Interviewer: The target is a YCII-related domain-containing protein from Chloroflexota: MFVMIYTQGPAWQTVKTVAELPFYREHSKYMRQVFETGQLLMGGPFLDNQGAIAILDVEDEAQARKIVAHDPFVQARVVEPHLHPWHAYFNQYQARTTPSGS

The starting nanobody, numbered sequentially, is: QVQLQESGGGLVQAGGSLRLSCTTSGFNIDDATLSWFRQAPGEEREFVGAISPSLSSTDYADSVKGRFTISRDNAKNTFYLQMNSLKTEDTAVYYCAATLIREDEDEVHLPESYWGQGTQVTVSS

Designer: All the structures and changes in binding here are predictions, not measurements.

Interviewer: The first round changes the binder's D to L at position 59 and I to M at position 101. D59, in CDR2, touches target P22 and F23 and hydrogen-bonds to the latter's backbone. I101, in CDR3, touches target A69 and Q75. Does binding improve?

Designer: No, a large regression is predicted, with no reliable pose. Losing the hydrogen bond may matter, but either mutation could be responsible.

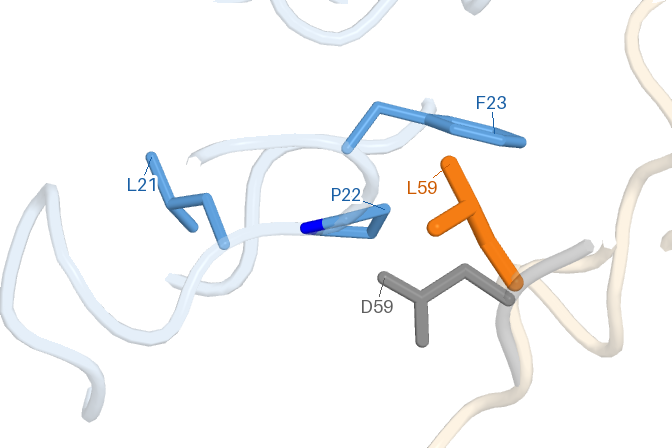
D to L at position 59, overlaid on the earlier pose, with the old side chain gray, the new orange, and target L21, P22 and F23 blue. Only one of the repeated predictions is pictured each time, with dashes for its possible hydrogen bonds; only those that persist from model to model count as bonds in the text.

Interviewer: Next is A to W at position 50, where alanine rests against target F23. Tighter or looser?

Designer: Far looser, by prediction. No convincing pose emerges, perhaps because tryptophan cannot fit there.

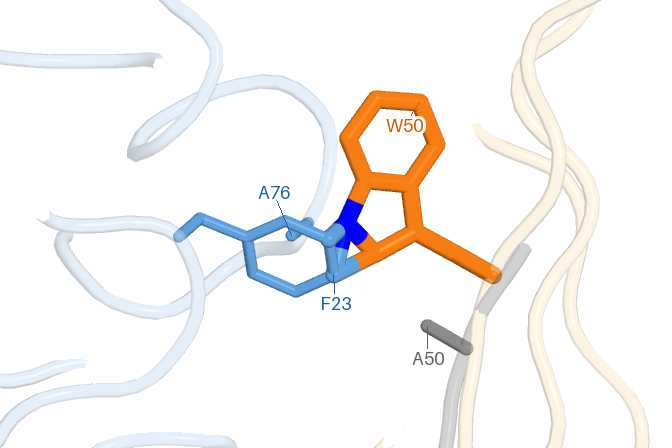
A to W at position 50, with target F23 and A76.

Interviewer: How would you characterise D to V at position 59 with I to V at position 101, replacing the same residues near target F23 and Q75?

Designer: Severely impaired predicted binding, again without a dependable pose. The two effects cannot be separated, and the starting design remains the current lead.

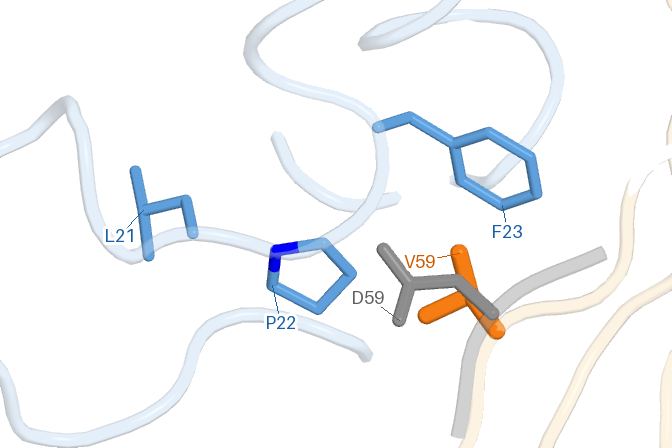
D to V at position 59, with target L21, P22 and F23.

Interviewer: Take T to A at position 33 with S to Y at position 113. T33, in CDR1, touches target Q75 and A76, while S113, in CDR3, hydrogen-bonds to target R77. An improvement?

Designer: Yes, a predicted improvement, and both carry forward. Alanine keeps the Q75 contact. Tyrosine lies against target R77 and hydrogen-bonds to the backbone of V74. Binder W115 also meets R77, though I101 leaves target A69. Aromatic rings often suit arginine, but this round alone cannot assign credit.

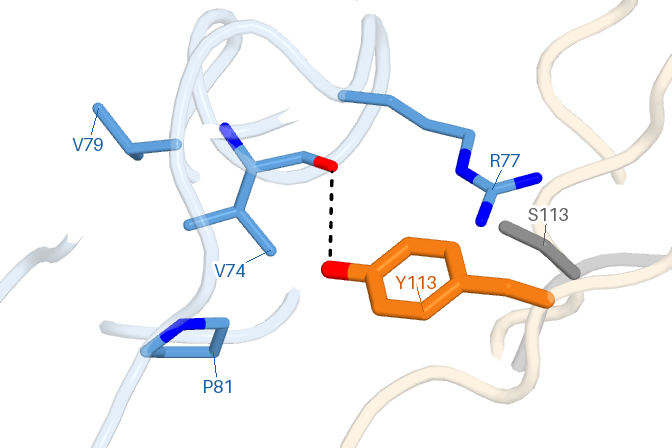
S to Y at position 113, with target V74, R77, V79 and P81.

Interviewer: Now I to A at position 101 and V to E at position 108. The isoleucine touches target Q75, the valine target R65 and K66. Tighter or looser than the current lead?

Designer: Looser, as modelled. Alanine meets target A69 instead, and glutamate touches target A62 and K66 without forming a salt bridge. Reduced hydrophobic packing at either site could explain it.

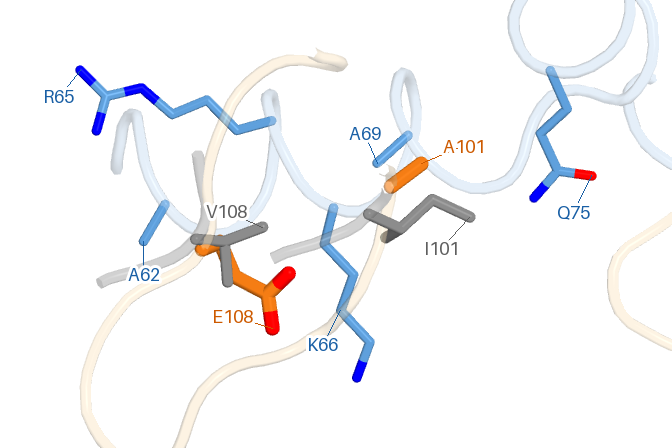
V to E at position 108 and I to A at position 101, with target A62, R65, K66, A69 and Q75.

Interviewer: What follows from Y to S at position 113, where tyrosine engages target V74 and R77?

Designer: Impaired predicted binding. Serine touches and hydrogen-bonds to R77, but binder W115 loses its contact there. This isolates the tyrosine as useful, probably through its broader packing.

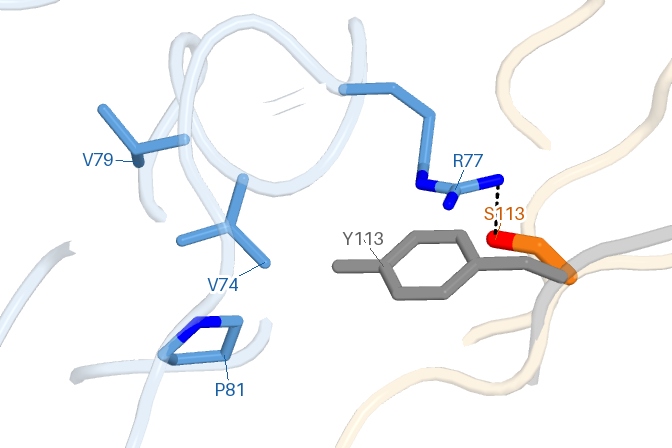
Y to S at position 113, with target V74, R77, V79 and P81.

Interviewer: Consider S to Y at position 52. This CDR2 serine touches target F23 and hydrogen-bonds to Q75. Does that improve binding?

Designer: No, the prediction is a regression. Tyrosine keeps those interactions, reaches target P72 and bonds to the backbone of target H70. These contacts don't explain the loss, though its bulk may cause strain.

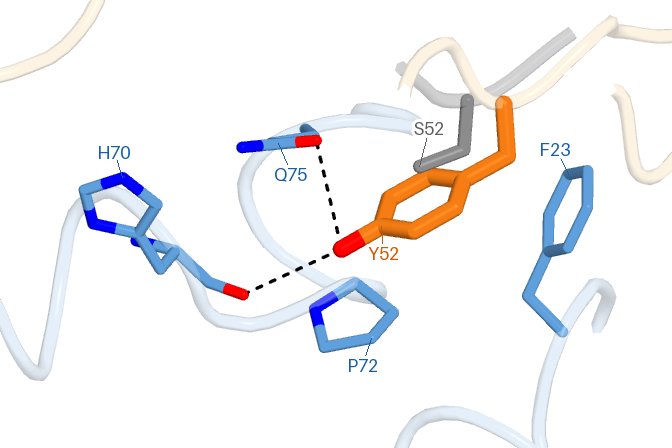
S to Y at position 52, with target F23, H70, P72 and Q75.

Interviewer: And H to M at position 109, where histidine only grazes target A69? Tighter or looser?

Designer: Neither; computed affinity matches the current lead, which stays. Methionine merely brushes target R65, suggesting a peripheral position.

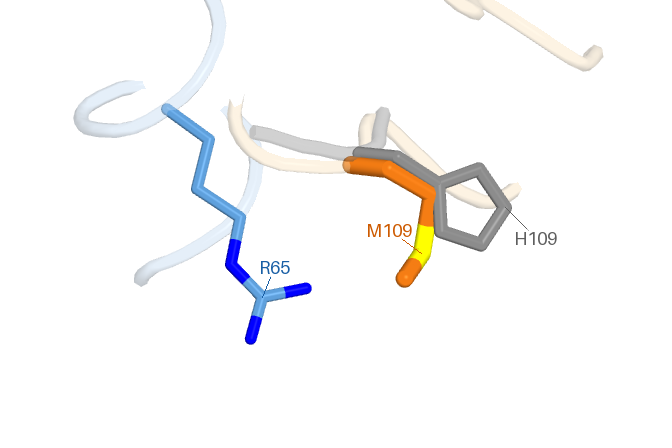
H to M at position 109, with target R65.

Interviewer: Characterise D to F at position 59, where aspartate bonds to the backbone of target F23.

Designer: Binding is predicted to suffer. Phenylalanine contacts target L21, P22 and F23, and binder F47 reaches target Q13. However, the hydrogen bond disappears, as does the salt bridge from binder D62 to target K16. Packing apparently cannot replace those polar links.

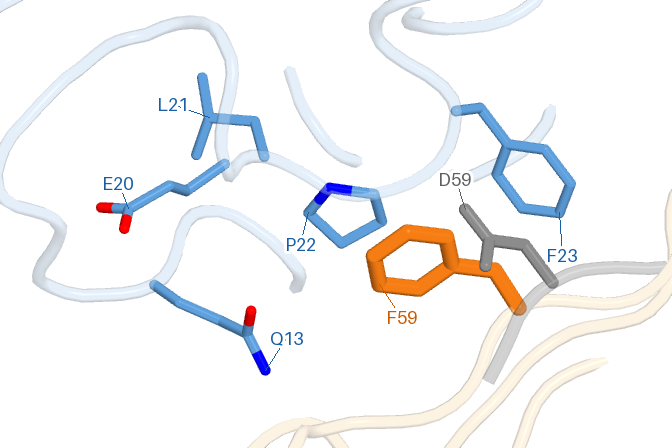
D to F at position 59, with target Q13, L21, P22 and F23.

Interviewer: Is L to V at position 55 an improvement? This CDR2 leucine touches target E26 and P72.

Designer: Yes, by prediction, and it joins the current lead. Valine keeps both contacts and adds target F23. Binder S54 gains hydrogen bonds to target H70 and Q75, although Y113 loses its bond to target V74. The shorter side chain may let CDR2 settle closer.

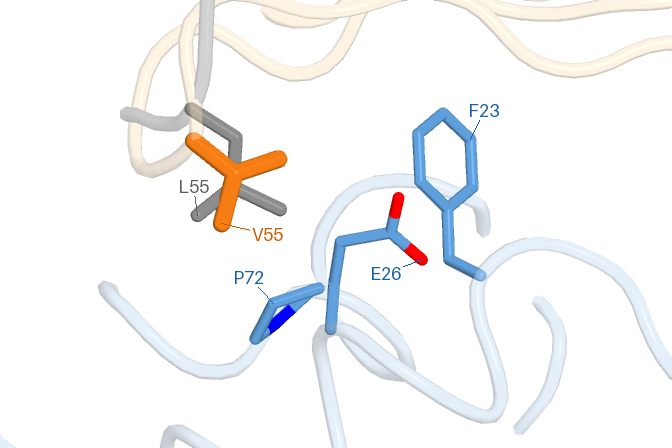
L to V at position 55, with target F23, E26 and P72.

Interviewer: On this background, is Y to S at position 113 tighter or looser? The tyrosine still leans on target R77.

Designer: Looser in the prediction. Serine bonds to R77, and binder E103 gains a salt bridge to target K66, but the ring seems more valuable, even without its hydrogen bond.

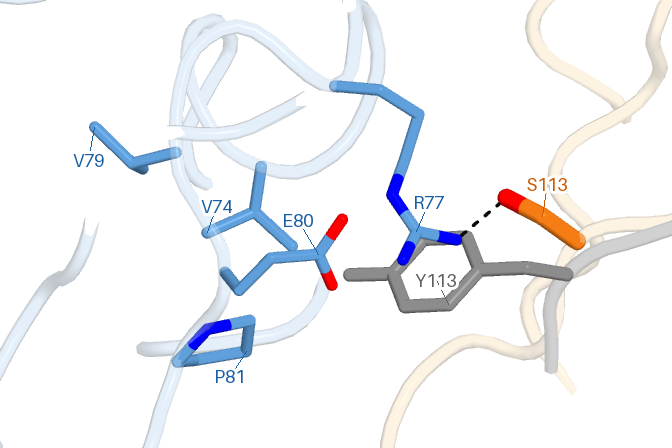
Y to S at position 113, with target V74, R77, V79, E80 and P81.

Interviewer: What about T to S at position 99 together with Y to S at position 113? The threonine touches target Q75 and bonds to its backbone, while the tyrosine meets target R77.

Designer: Greatly impaired binding is expected. Both serines contact R77, the Q75 bond is gone, and binder V55 leaves target F23 and P72. The drop exceeds the previous round's, suggesting that threonine's methyl group helps position its hydroxyl.

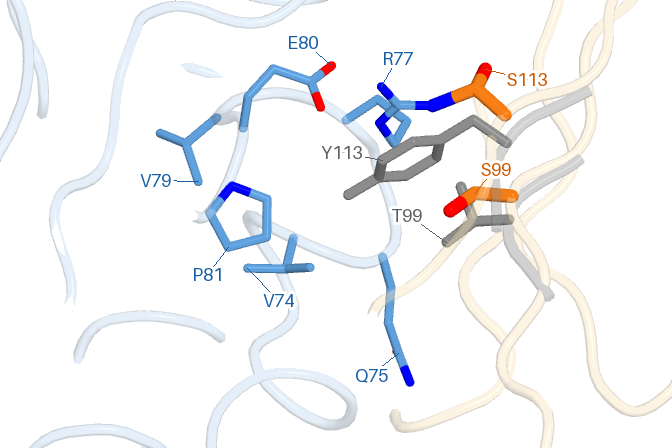
T to S at position 99 and Y to S at position 113, with target V74, Q75 and R77.

Interviewer: Does V to T at position 108, beside target R65 and K66, improve matters?

Designer: No, modelled binding is neither better nor worse, so valine stays. Threonine touches target A62 and R65, bonding to the latter through its own backbone. Its similar shape may explain the tolerance.

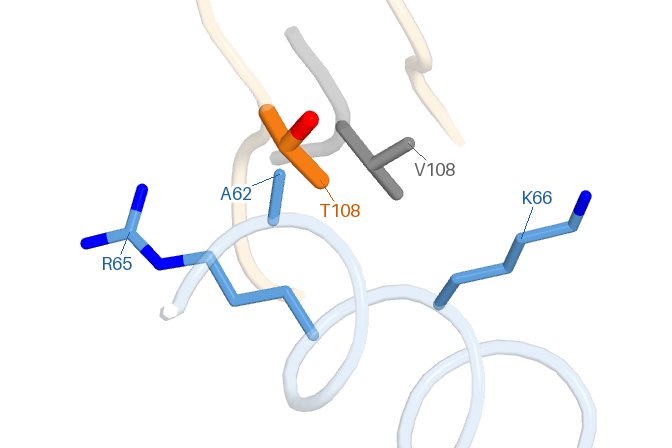
V to T at position 108, with target A62, R65 and K66.

Interviewer: Next, S to I at position 52 replaces the serine that touches target F23 and bonds to Q75. Tighter or looser?

Designer: Tighter, as computed, and it becomes the current lead. Isoleucine nestles against target F23, P72 and Q75. Binder S57 gains contact with F23 and a bond to target E26, while binder S54 releases target H70. Given tyrosine's earlier result, the site seems to prefer a medium-sized hydrophobic group.

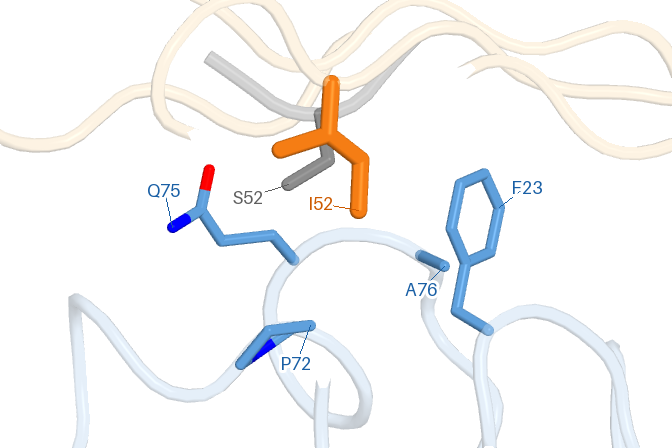
S to I at position 52, with target F23, P72, Q75 and A76.

Interviewer: Characterise S to Q at position 54 with V to M at position 108. The serine now just skims target Q75, and the valine target A62 and R65.

Designer: Predicted binding is essentially unchanged, and neither is kept. Glutamine bonds to Q75, while methionine contacts target A62, R65 and K66 and bonds to R65 through its backbone. The cost of ordering flexible side chains may offset these gains.

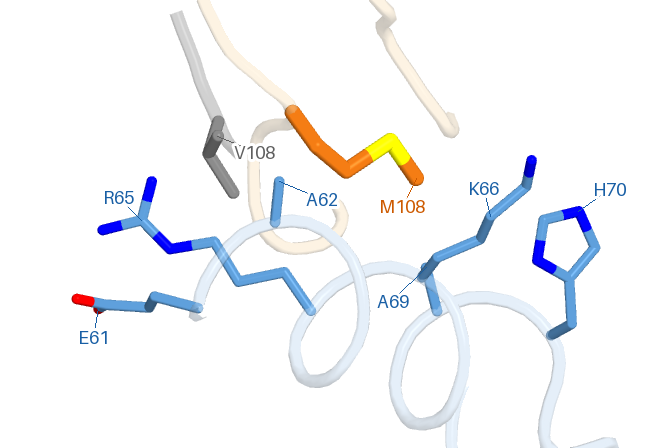
V to M at position 108, with target A62, R65 and K66.

Interviewer: Is A to D at position 33 with E to R at position 103 an improvement? The alanine touches target Q75, and the glutamate scarcely reaches target H70.

Designer: No, a large predicted regression. Aspartate still touches Q75, arginine finds no stable partner, and binder D62 loses target K16. Burying a charge at position 33 could be costly, but neither mutation is isolated.

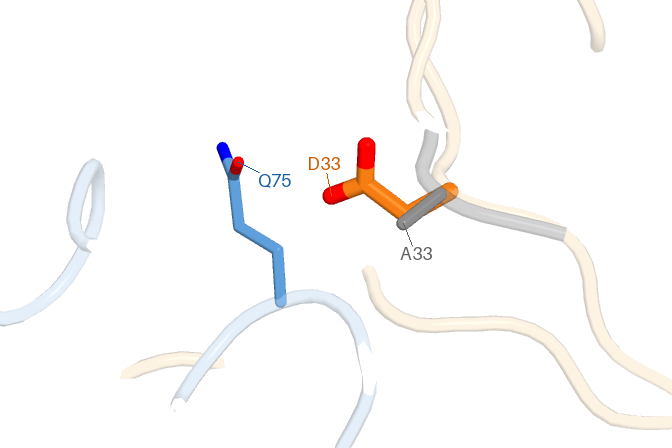
A to D at position 33, with target Q75.

Interviewer: And S to L at position 57, where serine touches target F23 and hydrogen-bonds to E26? Tighter or looser?

Designer: Looser, the prediction says. Leucine touches only E26 and cannot replace the hydroxyl's bond, a likely reason. Binder D59 also loses target P22.

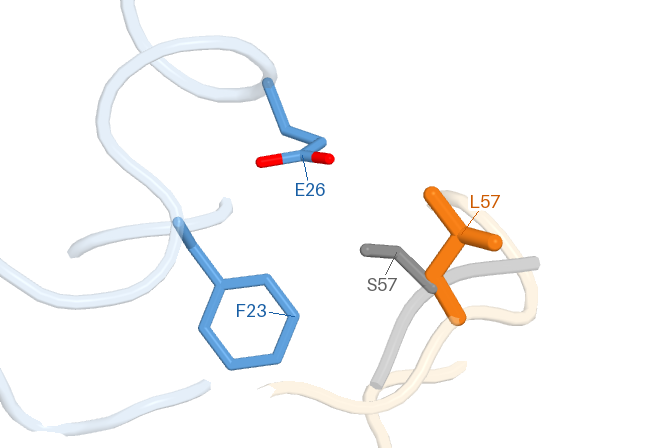
S to L at position 57, with target F23 and E26.

Interviewer: Which design is best overall?

Designer: The one combining T to A at position 33, S to I at position 52, L to V at position 55 and S to Y at position 113. It is predicted to bind far better than the start, with a confidently modelled interface: QVQLQESGGGLVQAGGSLRLSCTTSGFNIDDAALSWFRQAPGEEREFVGAIIPSVSSTDYADSVKGRFTISRDNAKNTFYLQMNSLKTEDTAVYYCAATLIREDEDEVHLPEYYWGQGTQVTVSS

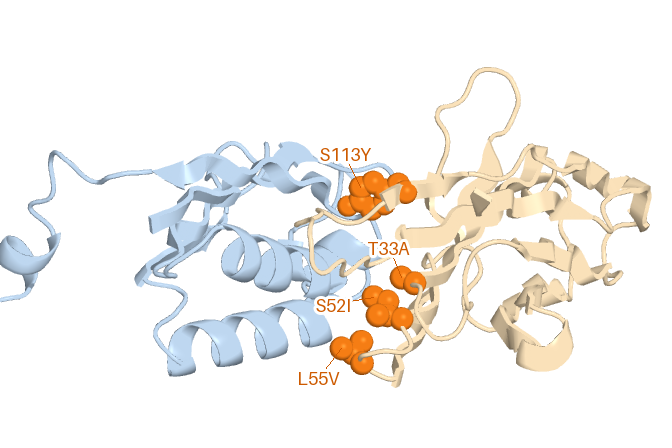
The final complex, with the target pale blue, the binder pale orange and side chains that differ from the start as orange spheres.

Interviewer: What does this target want from a binder?

Designer: The predictions favor branched hydrophobic residues at binder positions 52 and 55 against target F23 and P72, a small residue at 50, and tyrosine at 113 against target R77. They also favor keeping the polar links from binder S57, D59, D62 and T99 to the target's E26, F23 backbone, K16 and Q75 backbone, respectively.

Binder F37 and F47 cover the target's loop around A11, and binder L110 and P111 meet its helix around V68 and A69, though none of these is varied. Binder positions 108 and 109 tolerate some changes without benefit. The predictions argue against large aromatics at 50 or 52, hydrophobic replacements at 57 or 59 and, less certainly, a charge at 33.